Reshaping a nanobody against a Bradyrhizobium DUF1488 protein

The target is a DUF1488 domain-containing protein from Bradyrhizobium. The site is one face of a helix and the loop after it, bordered by strand residues and the start of the chain.

Target sequence: MALEQACFTSFEYDRMIVRFSMRDGAKVIPCAISTSAMDELEGAGRAASSEREAQFMRLRARVEARAAVKYMAGEFEGVPAGIILRSIDFRKPK

Starting nanobody sequence: QVQLVESGGGLVQAGDSLRLSCAASGLTSSDYILGWFRQAPGREREFVASIISLGIKKYGTDSVKGRFAISRDNAKNTMYLQMNSLKPEDTAVYYCAALIMLADGSVKLYWGQGTQVTVSS

Predicted complex (target, then binder):
């Protein structure tokens, strides 16, 4: 059994995040990724707001993998407690 | 086929210690993360502890830190959770979990069957 794939929920313009969910059986895990993290991952400059869902879908596998690592490391934050991904989460540690 | 088998659970009194074991088999990659989660009746599954890259240990709540210690025996592919100064609120089913990093960049998360820990007051 694996943590189920990330499902797009919404783009929040005022916070510049994409919200998504992942599932652990019946448990829904609230997640978010910053738009700057997604732009940096793609490397094609700043995506338009109307393209954020499509951008997320292109990056889904990489987003899922990083969120799963945070899940296993107990790195929860926010209310409700969940997984938040930022640019730093995709850079190599120094 | 990855299999995780927990053992070491039981009924103990408050203040007692227990050591949980998780024997892992079927791991075809050396790139994985092992951890412990727990679920008390009527509650959501909760992170307890894990060993991530380079052997770095992570612990959930402050009440777990200092009382629980996670460790790993790489030769036996076995992870341990030493639980000291047990409290009734530690009563739960404890699950071993393994996150396997695959060559294509994807991940798989595996769960054991769980072992019951009951702490009476």
């Amino acid at each position: 059994m694996a943590l189920e794939q990330a499902c797009f929920t919404s783009f929040e313009y005022d916070r510049m995040i994409v919200r998504f969910s992942m599932r652990d059986g019946a448990k829904v895990i609230p997640c978010a990724i910053s738009t700057s993290a997604m732009d940096e991952l793609e490397g094609a400059g700043r995506a338009a707001s109307s393209e954020r869902e499509a951008q997320f879908m292109r990056l889904r596998a990489r987003v899922e993998a990083r969120a799963a690592v945070k899940y296993m490391a107990g790195e929860f934050e926010g209310v409700p407690a969940g997984i938040i991904l930022r640019s730093i989460d995709f850079r190599k540690p120094k | 086929q990855v299999q995780l088998v927990e053992s070491g659970g039981g009924l103990v009194q408050a203040g007692d210690s227990l050591r949980l074991s998780c024997a892992a088999s079927g791991l075809t990659s050396s790139d994985y993360i092992l951890g412990w989660f727990r679920q008390a009746p009527g509650r959501e599954r909760e992170f307890v502890a894990s060993i991530i890259s380079l052997g770095i240990k992570k612990y959930g709540t402050d009440s777990v830190k200092g009382r629980f210690a996670i460790s790993r025996d790489n030769a036996k592919n076995t992870m341990y959770l030493q639980m000291n100064s047990l409290k009734p609120e530690d009563t739960a089913v404890y699950y071993c979990a393994a996150l396997i990093m695959l060559a294509d960049g994807s991940v798989k998360l595996y769960w054991g069957q769980g072992t019951q820990v009951t702490v009476s007051s």

All structures and binding outcomes here are computed, and none has been measured. Numbering is sequential along each chain and follows no antibody scheme. Every substitution is in the binder, made on the running best.

At the start, binder Ile33, Phe37, Ala97, Leu99 and Leu109 surround target Met72, while binder Ser50 hydrogen-bonds to its backbone. Binder Arg45 and Lys58 form salt bridges with target Asp24 and Glu75, respectively.

Is the p.Ile33Tyr design a weaker or stronger partner for the target? Far weaker, by prediction. Ile33 in CDR1 rests against target Val69 and Met72, but with tyrosine no reliable binding arrangement emerges. The ring may not fit the space that isoleucine fills, and the starting design remains the running best.

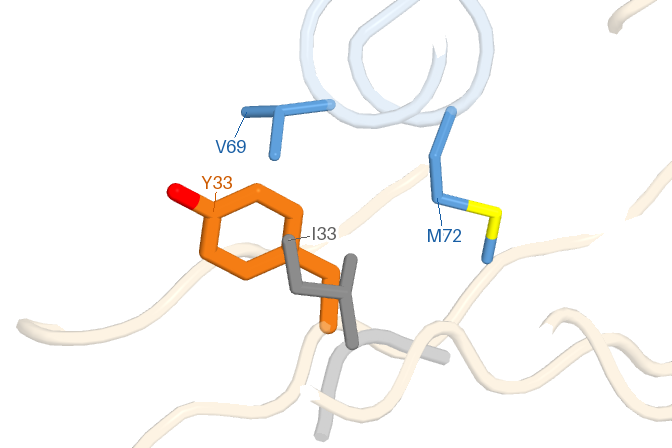
The p.Ile33Tyr substitution beside target Val69 and Met72, with the old side chain gray, the new one orange and target residues blue. Dashes in these pictures mark polar contacts in a single prediction; a bond that most other predictions lack is treated as absent in the text.

Does p.Gly35Asp with p.Ser50Gln weaken or strengthen the association? It greatly weakens the modelled association. Gly35 in CDR1 grazes target Met72, and Ser50 in CDR2 bonds to that residue's backbone. The new design cannot be placed confidently, perhaps because it brings charge and bulk into tight quarters.

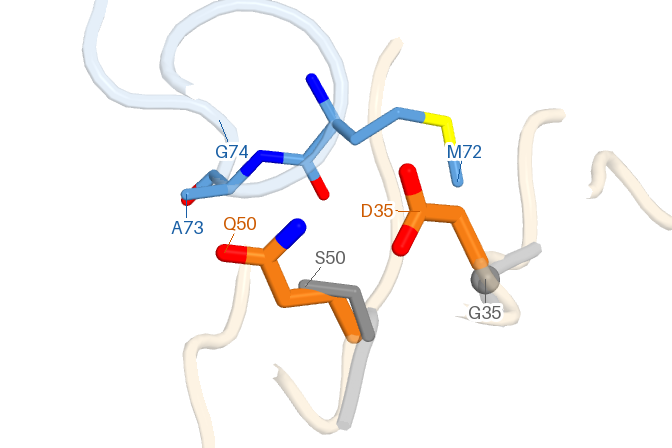
The p.Ser50Gln and p.Gly35Asp substitutions laid onto the earlier pose, near target Met72, Ala73 and Gly74.

How does predicted affinity change with p.Ser50Tyr and p.Ile52Leu? It falls sharply. These CDR2 positions originally meet the target's Met72 backbone and Ala73, and afterward the pose is uncertain. Tyrosine may crowd the end of the helix, though the leucine could also contribute.

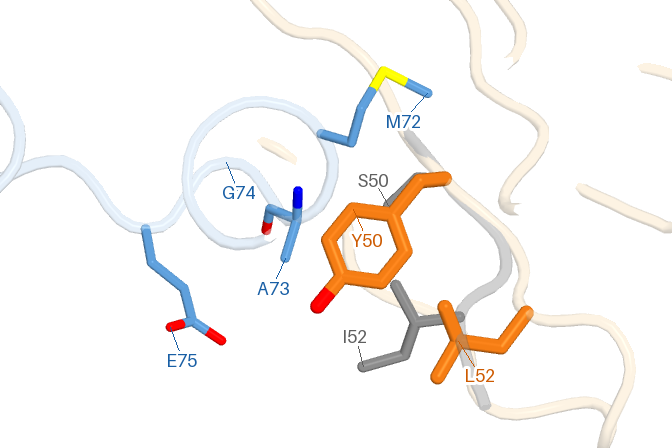
The p.Ser50Tyr and p.Ile52Leu substitutions laid onto the earlier pose, near target Met72 through Glu75.

Do p.Ile52Tyr and p.Val107Ala make a weaker or stronger partner? Apparently neither, as predicted binding is about the same. Tyr52 loses isoleucine's contact with target Ala73, while Ala107 in CDR3 still reaches target Ala65. Elsewhere, binder Phe47 gains packing with target Met72 and binder Trp111 loses packing with target Asp24. Both positions seem tolerant, unless the effects cancel. Neither substitution is kept.

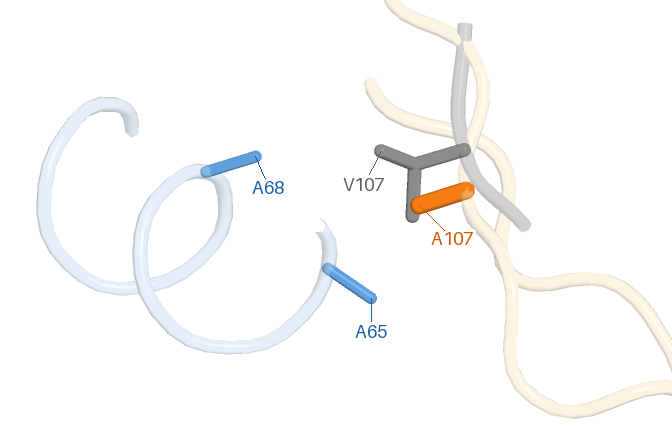
The p.Val107Ala substitution near target Ala65 and Ala68.

Does p.Ile33Leu weaken or strengthen the association? It is predicted to weaken it greatly. Packing against target Val69 and Met72 gives way to an unresolved interface. Leucine matches isoleucine in size and greasiness, so the position of the branch probably matters here.

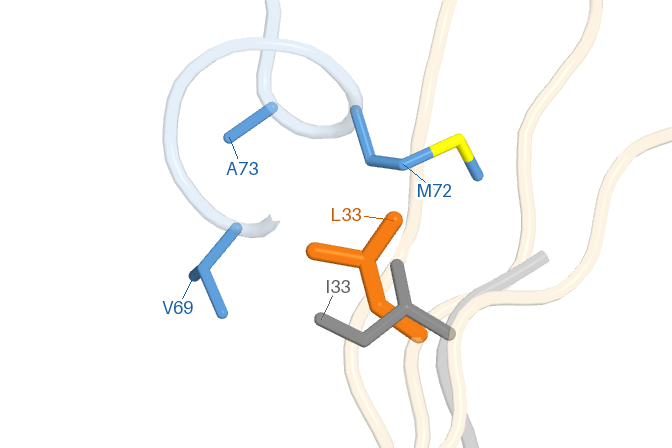
The p.Ile33Leu substitution near target Val69, Met72 and Ala73.

What happens to predicted affinity when p.Ile33Leu comes with p.Val107Met? It drops steeply. The original residues touch target Val69, Met72 and Ala65, whereas this design finds no dependable pose. Leu33 alone does similar damage, and the longer side chain at 107 does not rescue it.

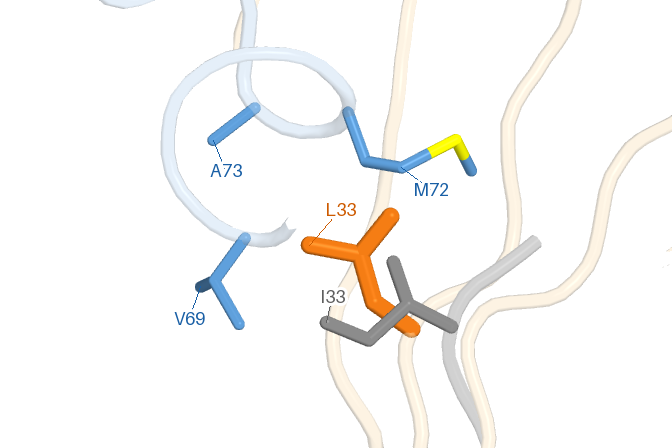
The p.Ile33Leu substitution of this pair, with target Val69, Met72 and Ala73.

Is the p.Asp104Glu design a weaker or stronger partner? Stronger, according to the prediction. Glutamate extends the negative side chain by one carbon, but neither residue at this CDR3 position holds a steady target contact, so the contacts do not explain the gain. This design becomes the running best.

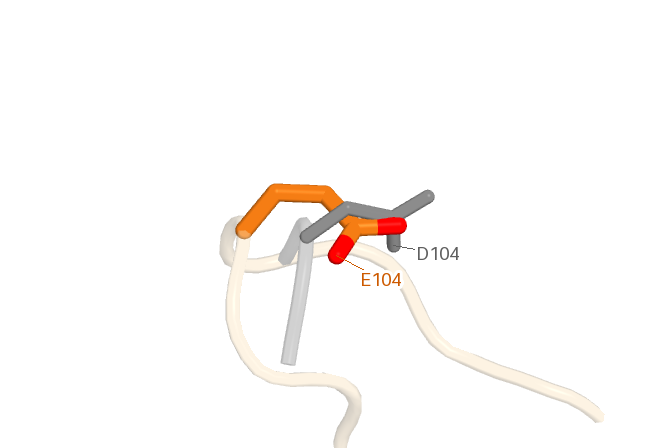
The p.Asp104Glu substitution, with no target residue close enough to draw.

Do p.Ser50Thr and p.Met101Phe weaken or strengthen the association? They weaken it in the model. Thr50 keeps the hydrogen bond to the target's Met72 backbone and adds packing on Met72 and Ala73. Phe101 in CDR3 touches target Val69, as methionine does. Either larger side chain might strain the fit, but the contacts show no clear cause. The pair is dropped.

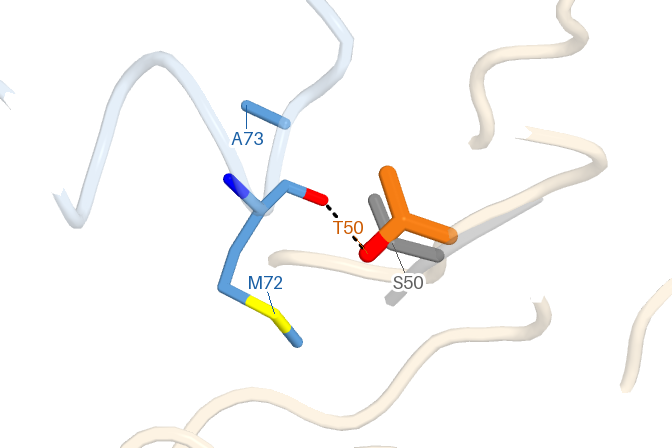
The p.Ser50Thr substitution beside target Met72 and Ala73.

How does predicted affinity respond to p.Leu34Met and p.Leu99Phe? It falls a long way. Leu34 in CDR1 only brushes target Met72, while Leu99 in CDR3 nestles among target Ala68, Val69 and Met72. No convincing complex forms afterward. A rigid ring may suit that patch poorly, or Met34 may disturb the nanobody's own packing.

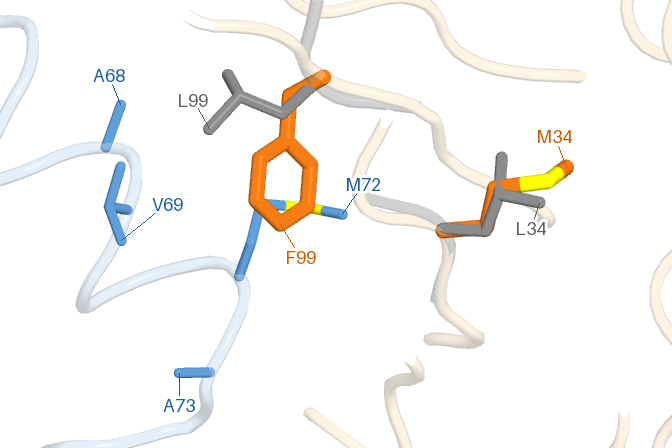
The p.Leu99Phe and p.Leu34Met substitutions laid onto the earlier pose, near target Ala68, Val69 and Met72.

Do p.Leu99Gln and p.Met101Phe give a weaker or stronger partner? A far weaker one, by prediction, with no settled pose. Both original residues cover target Val69, and Leu99 also meets target Ala68 and Met72. Burying a polar amide there is probably costly, although Phe101 may share the blame.

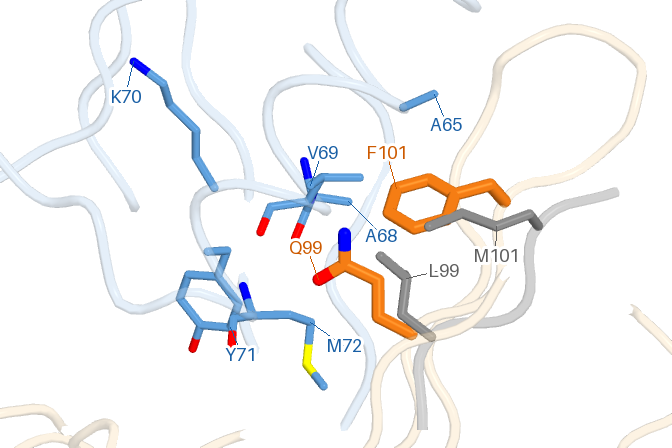
The p.Leu99Gln and p.Met101Phe substitutions laid onto the earlier pose, near target Ala65, Ala68, Val69 and Met72.

Does p.Ile33Pro with p.Lys58Leu weaken or strengthen the association? It severely weakens the computed association and leaves the pose in doubt. Proline constrains the backbone where isoleucine meets target Val69 and Met72. In CDR2, leucine lacks the charge that Lys58 uses to pair with target Glu75. Either change could matter.

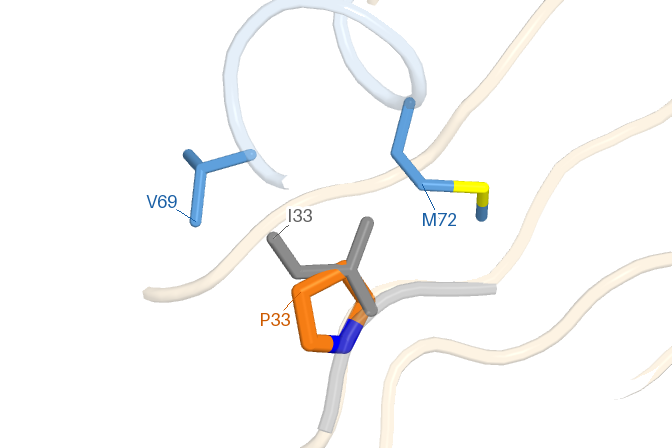
The p.Ile33Pro substitution laid onto the earlier pose, beside target Val69 and Met72.

What does p.Ile33Tyr do to predicted affinity now that the binder carries Glu104? Predicted affinity plunges. Again, nothing reliable replaces isoleucine's packing on target Val69 and Met72, suggesting that the CDR3 change cannot offset a poor fit in CDR1.

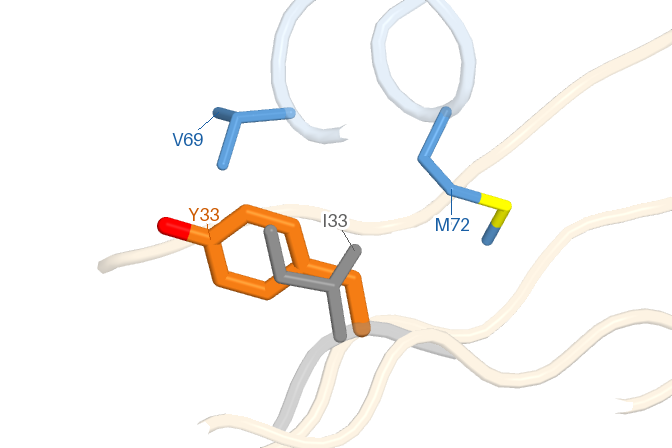
The p.Ile33Tyr substitution with target Val69 and Met72.

Is the design with p.Leu34Gly and p.Ser50Asn a weaker or stronger partner? Far weaker, the prediction suggests. Both original residues lie by target Met72, and the new design has no trustworthy placement. Glycine may loosen the support for neighboring Ile33, while asparagine may be too large for serine's spot.

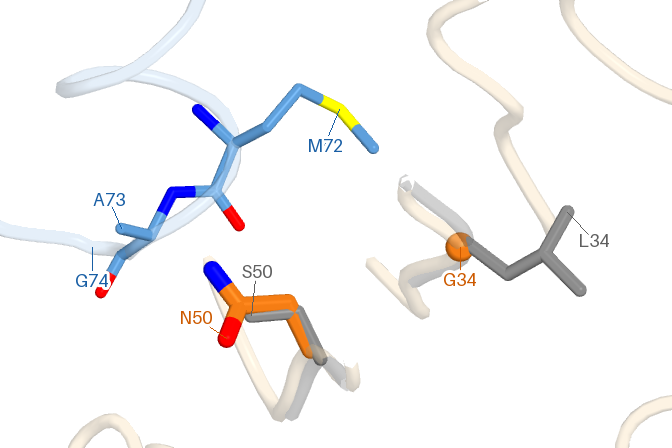
The p.Ser50Asn and p.Leu34Gly substitutions laid onto the earlier pose, near target Met72, Ala73 and Gly74.

Do p.Ala97Glu and p.Leu99Ile weaken or strengthen the association? They are predicted to weaken it drastically. Both CDR3 positions help enclose target Met72, and after the change the interface is undefined. A charge in that nonpolar enclosure is a plausible cause, but altered branching at 99 cannot be excluded.

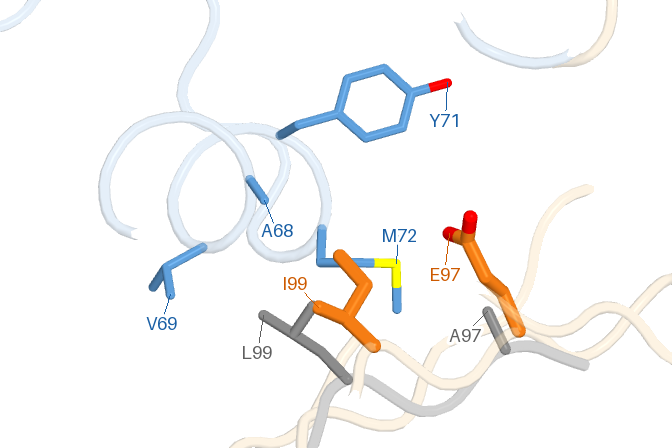
The p.Leu99Ile and p.Ala97Glu substitutions near target Ala68, Val69, Tyr71 and Met72.

How does predicted affinity change with p.Ala98Ser and p.Gly105Asp? It rises. In CDR3, position 98 only skims target Met72 before and after. Where Gly105 grazes target Ala65, Asp105 forms a salt bridge with target Arg62. Binder Ser50 also moves its hydrogen bond to the backbone of target Ala73, which binder Ile33 now touches. The charge pair may help, though its effect is not isolated. Both substitutions enter the running best.

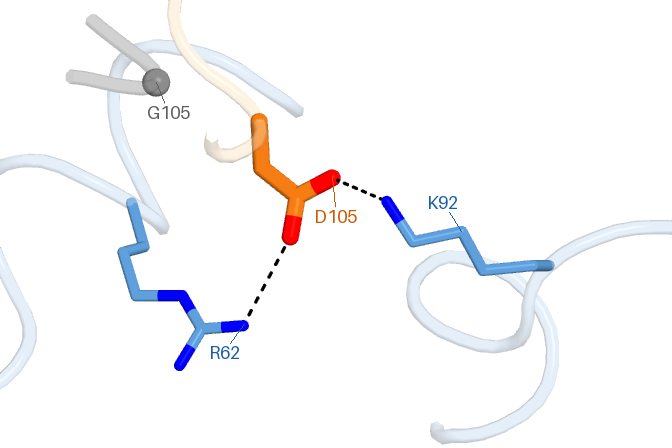
The p.Gly105Asp substitution with target Arg62 and Lys92.

Do p.Ser98Ala and p.Ala103Ser make a weaker or stronger partner? A stronger one, as modelled. The restored Ala98 still only skims target Met72, and position 103 has no steady contact either way. Nearby, however, binder Glu104 now forms a salt bridge with target Arg62, and binder Asp105 packs against target Ala61 and Arg62. Binder Ser50 returns to the target's Met72 backbone. The pair may act indirectly by reshaping CDR3, and this design becomes the running best.

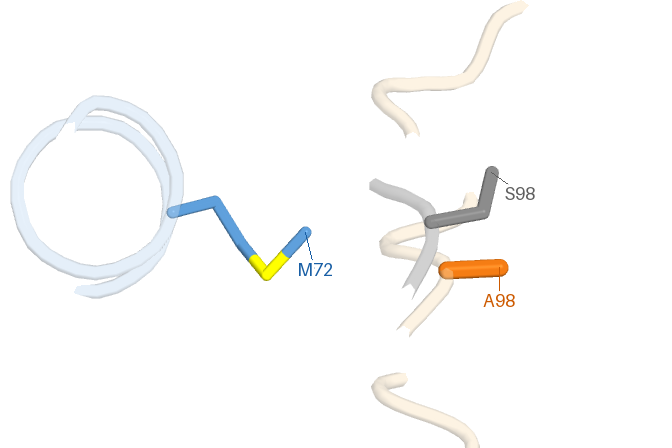
The p.Ser98Ala substitution beside target Met72.

Do p.Lys58Arg and p.Asp105Pro weaken or strengthen the association? They weaken the predicted association. Lys58 by now only brushes target Ala73 and Glu75, and arginine restores the salt bridge to the latter. Pro105 touches target Arg62 but loses Ala61, while binder Glu104 loses its salt bridge and binder Ile52 its contact with target Ala73. These losses may outweigh the gain, and the pair is dropped.

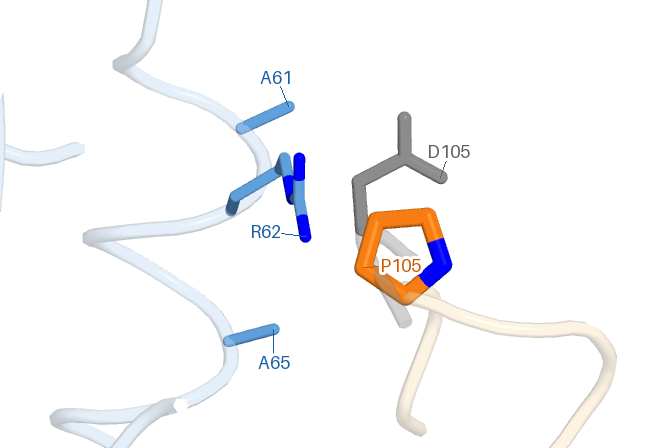
The p.Asp105Pro substitution near target Ala61, Arg62 and Ala65.

What happens to predicted affinity with p.Leu99Phe and p.Leu109Phe? It falls steeply. Both CDR3 leucines press on target Met72, and Leu109 also reaches target Leu3. The design yields no credible pose, possibly because two aromatic rings overfill the space.

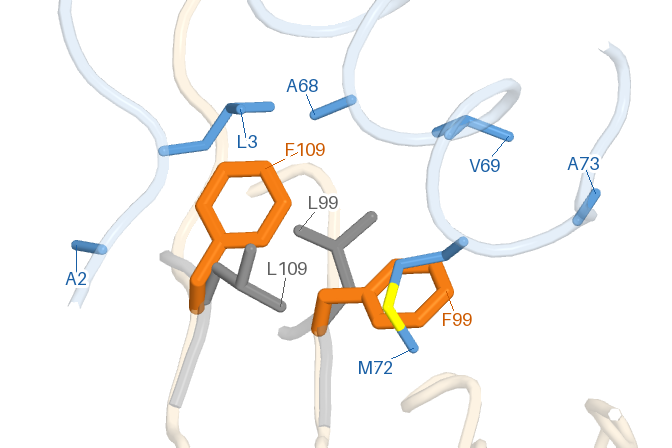
The p.Leu109Phe and p.Leu99Phe substitutions laid onto the earlier pose, near target Leu3, Ala68, Val69 and Met72.

Is the design with p.Ser50Asn and p.Lys58Tyr a weaker or stronger partner? Far weaker, by prediction, and its placement is uncertain. Ser50 bonds to the target's Met72 backbone, whereas Lys58 hardly engages the target, making Asn50 the likelier cause. The running best stands.

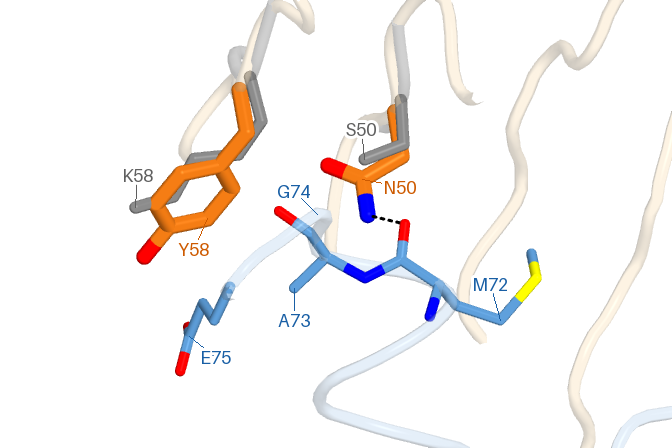
The p.Ser50Asn and p.Lys58Tyr substitutions near target Met72 through Glu75.

The best design overall carries p.Ala103Ser, p.Asp104Glu and p.Gly105Asp. It is predicted to bind far better than the start, with moderate confidence in its modelled interface.

Final sequence: QVQLVESGGGLVQAGDSLRLSCAASGLTSSDYILGWFRQAPGREREFVASIISLGIKKYGTDSVKGRFAISRDNAKNTMYLQMNSLKPEDTAVYYCAALIMLSEDSVKLYWGQGTQVTVSS

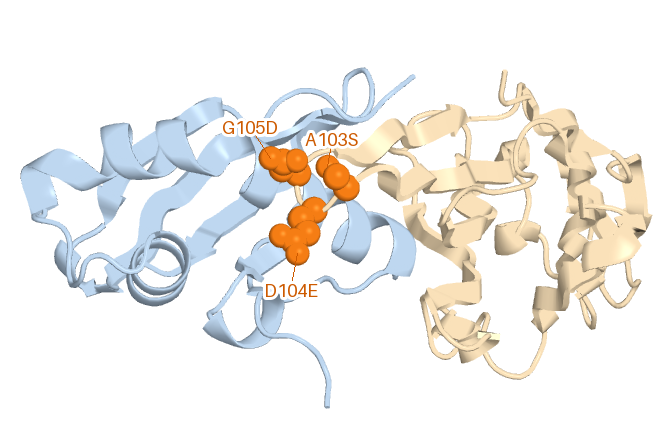
The whole final complex, with the target pale blue, the binder pale orange and side chains that differ from the start as orange spheres.

The predictions favor a close nonpolar fit around target Met72, supplied by binder Ile33, Phe37, Ala97, Leu99 and Leu109, with a small Ser50 bonding to the target backbone. Evidence is most direct for Ile33, where even leucine fares badly. Positions 50, 97, 99 and 109 change only in pairs, and the framework contacts of Phe37, Arg45, Phe47 and Trp111 go untested.

At the edge of the site, the predictions favor Ser103, Glu104 and Asp105, a CDR3 stretch that presents acidic side chains to target Arg62. They disfavor designs with proline at 33 or 105, larger residues at 50, charged or polar residues at 97 or 99, or new aromatic rings crowded around target Met72.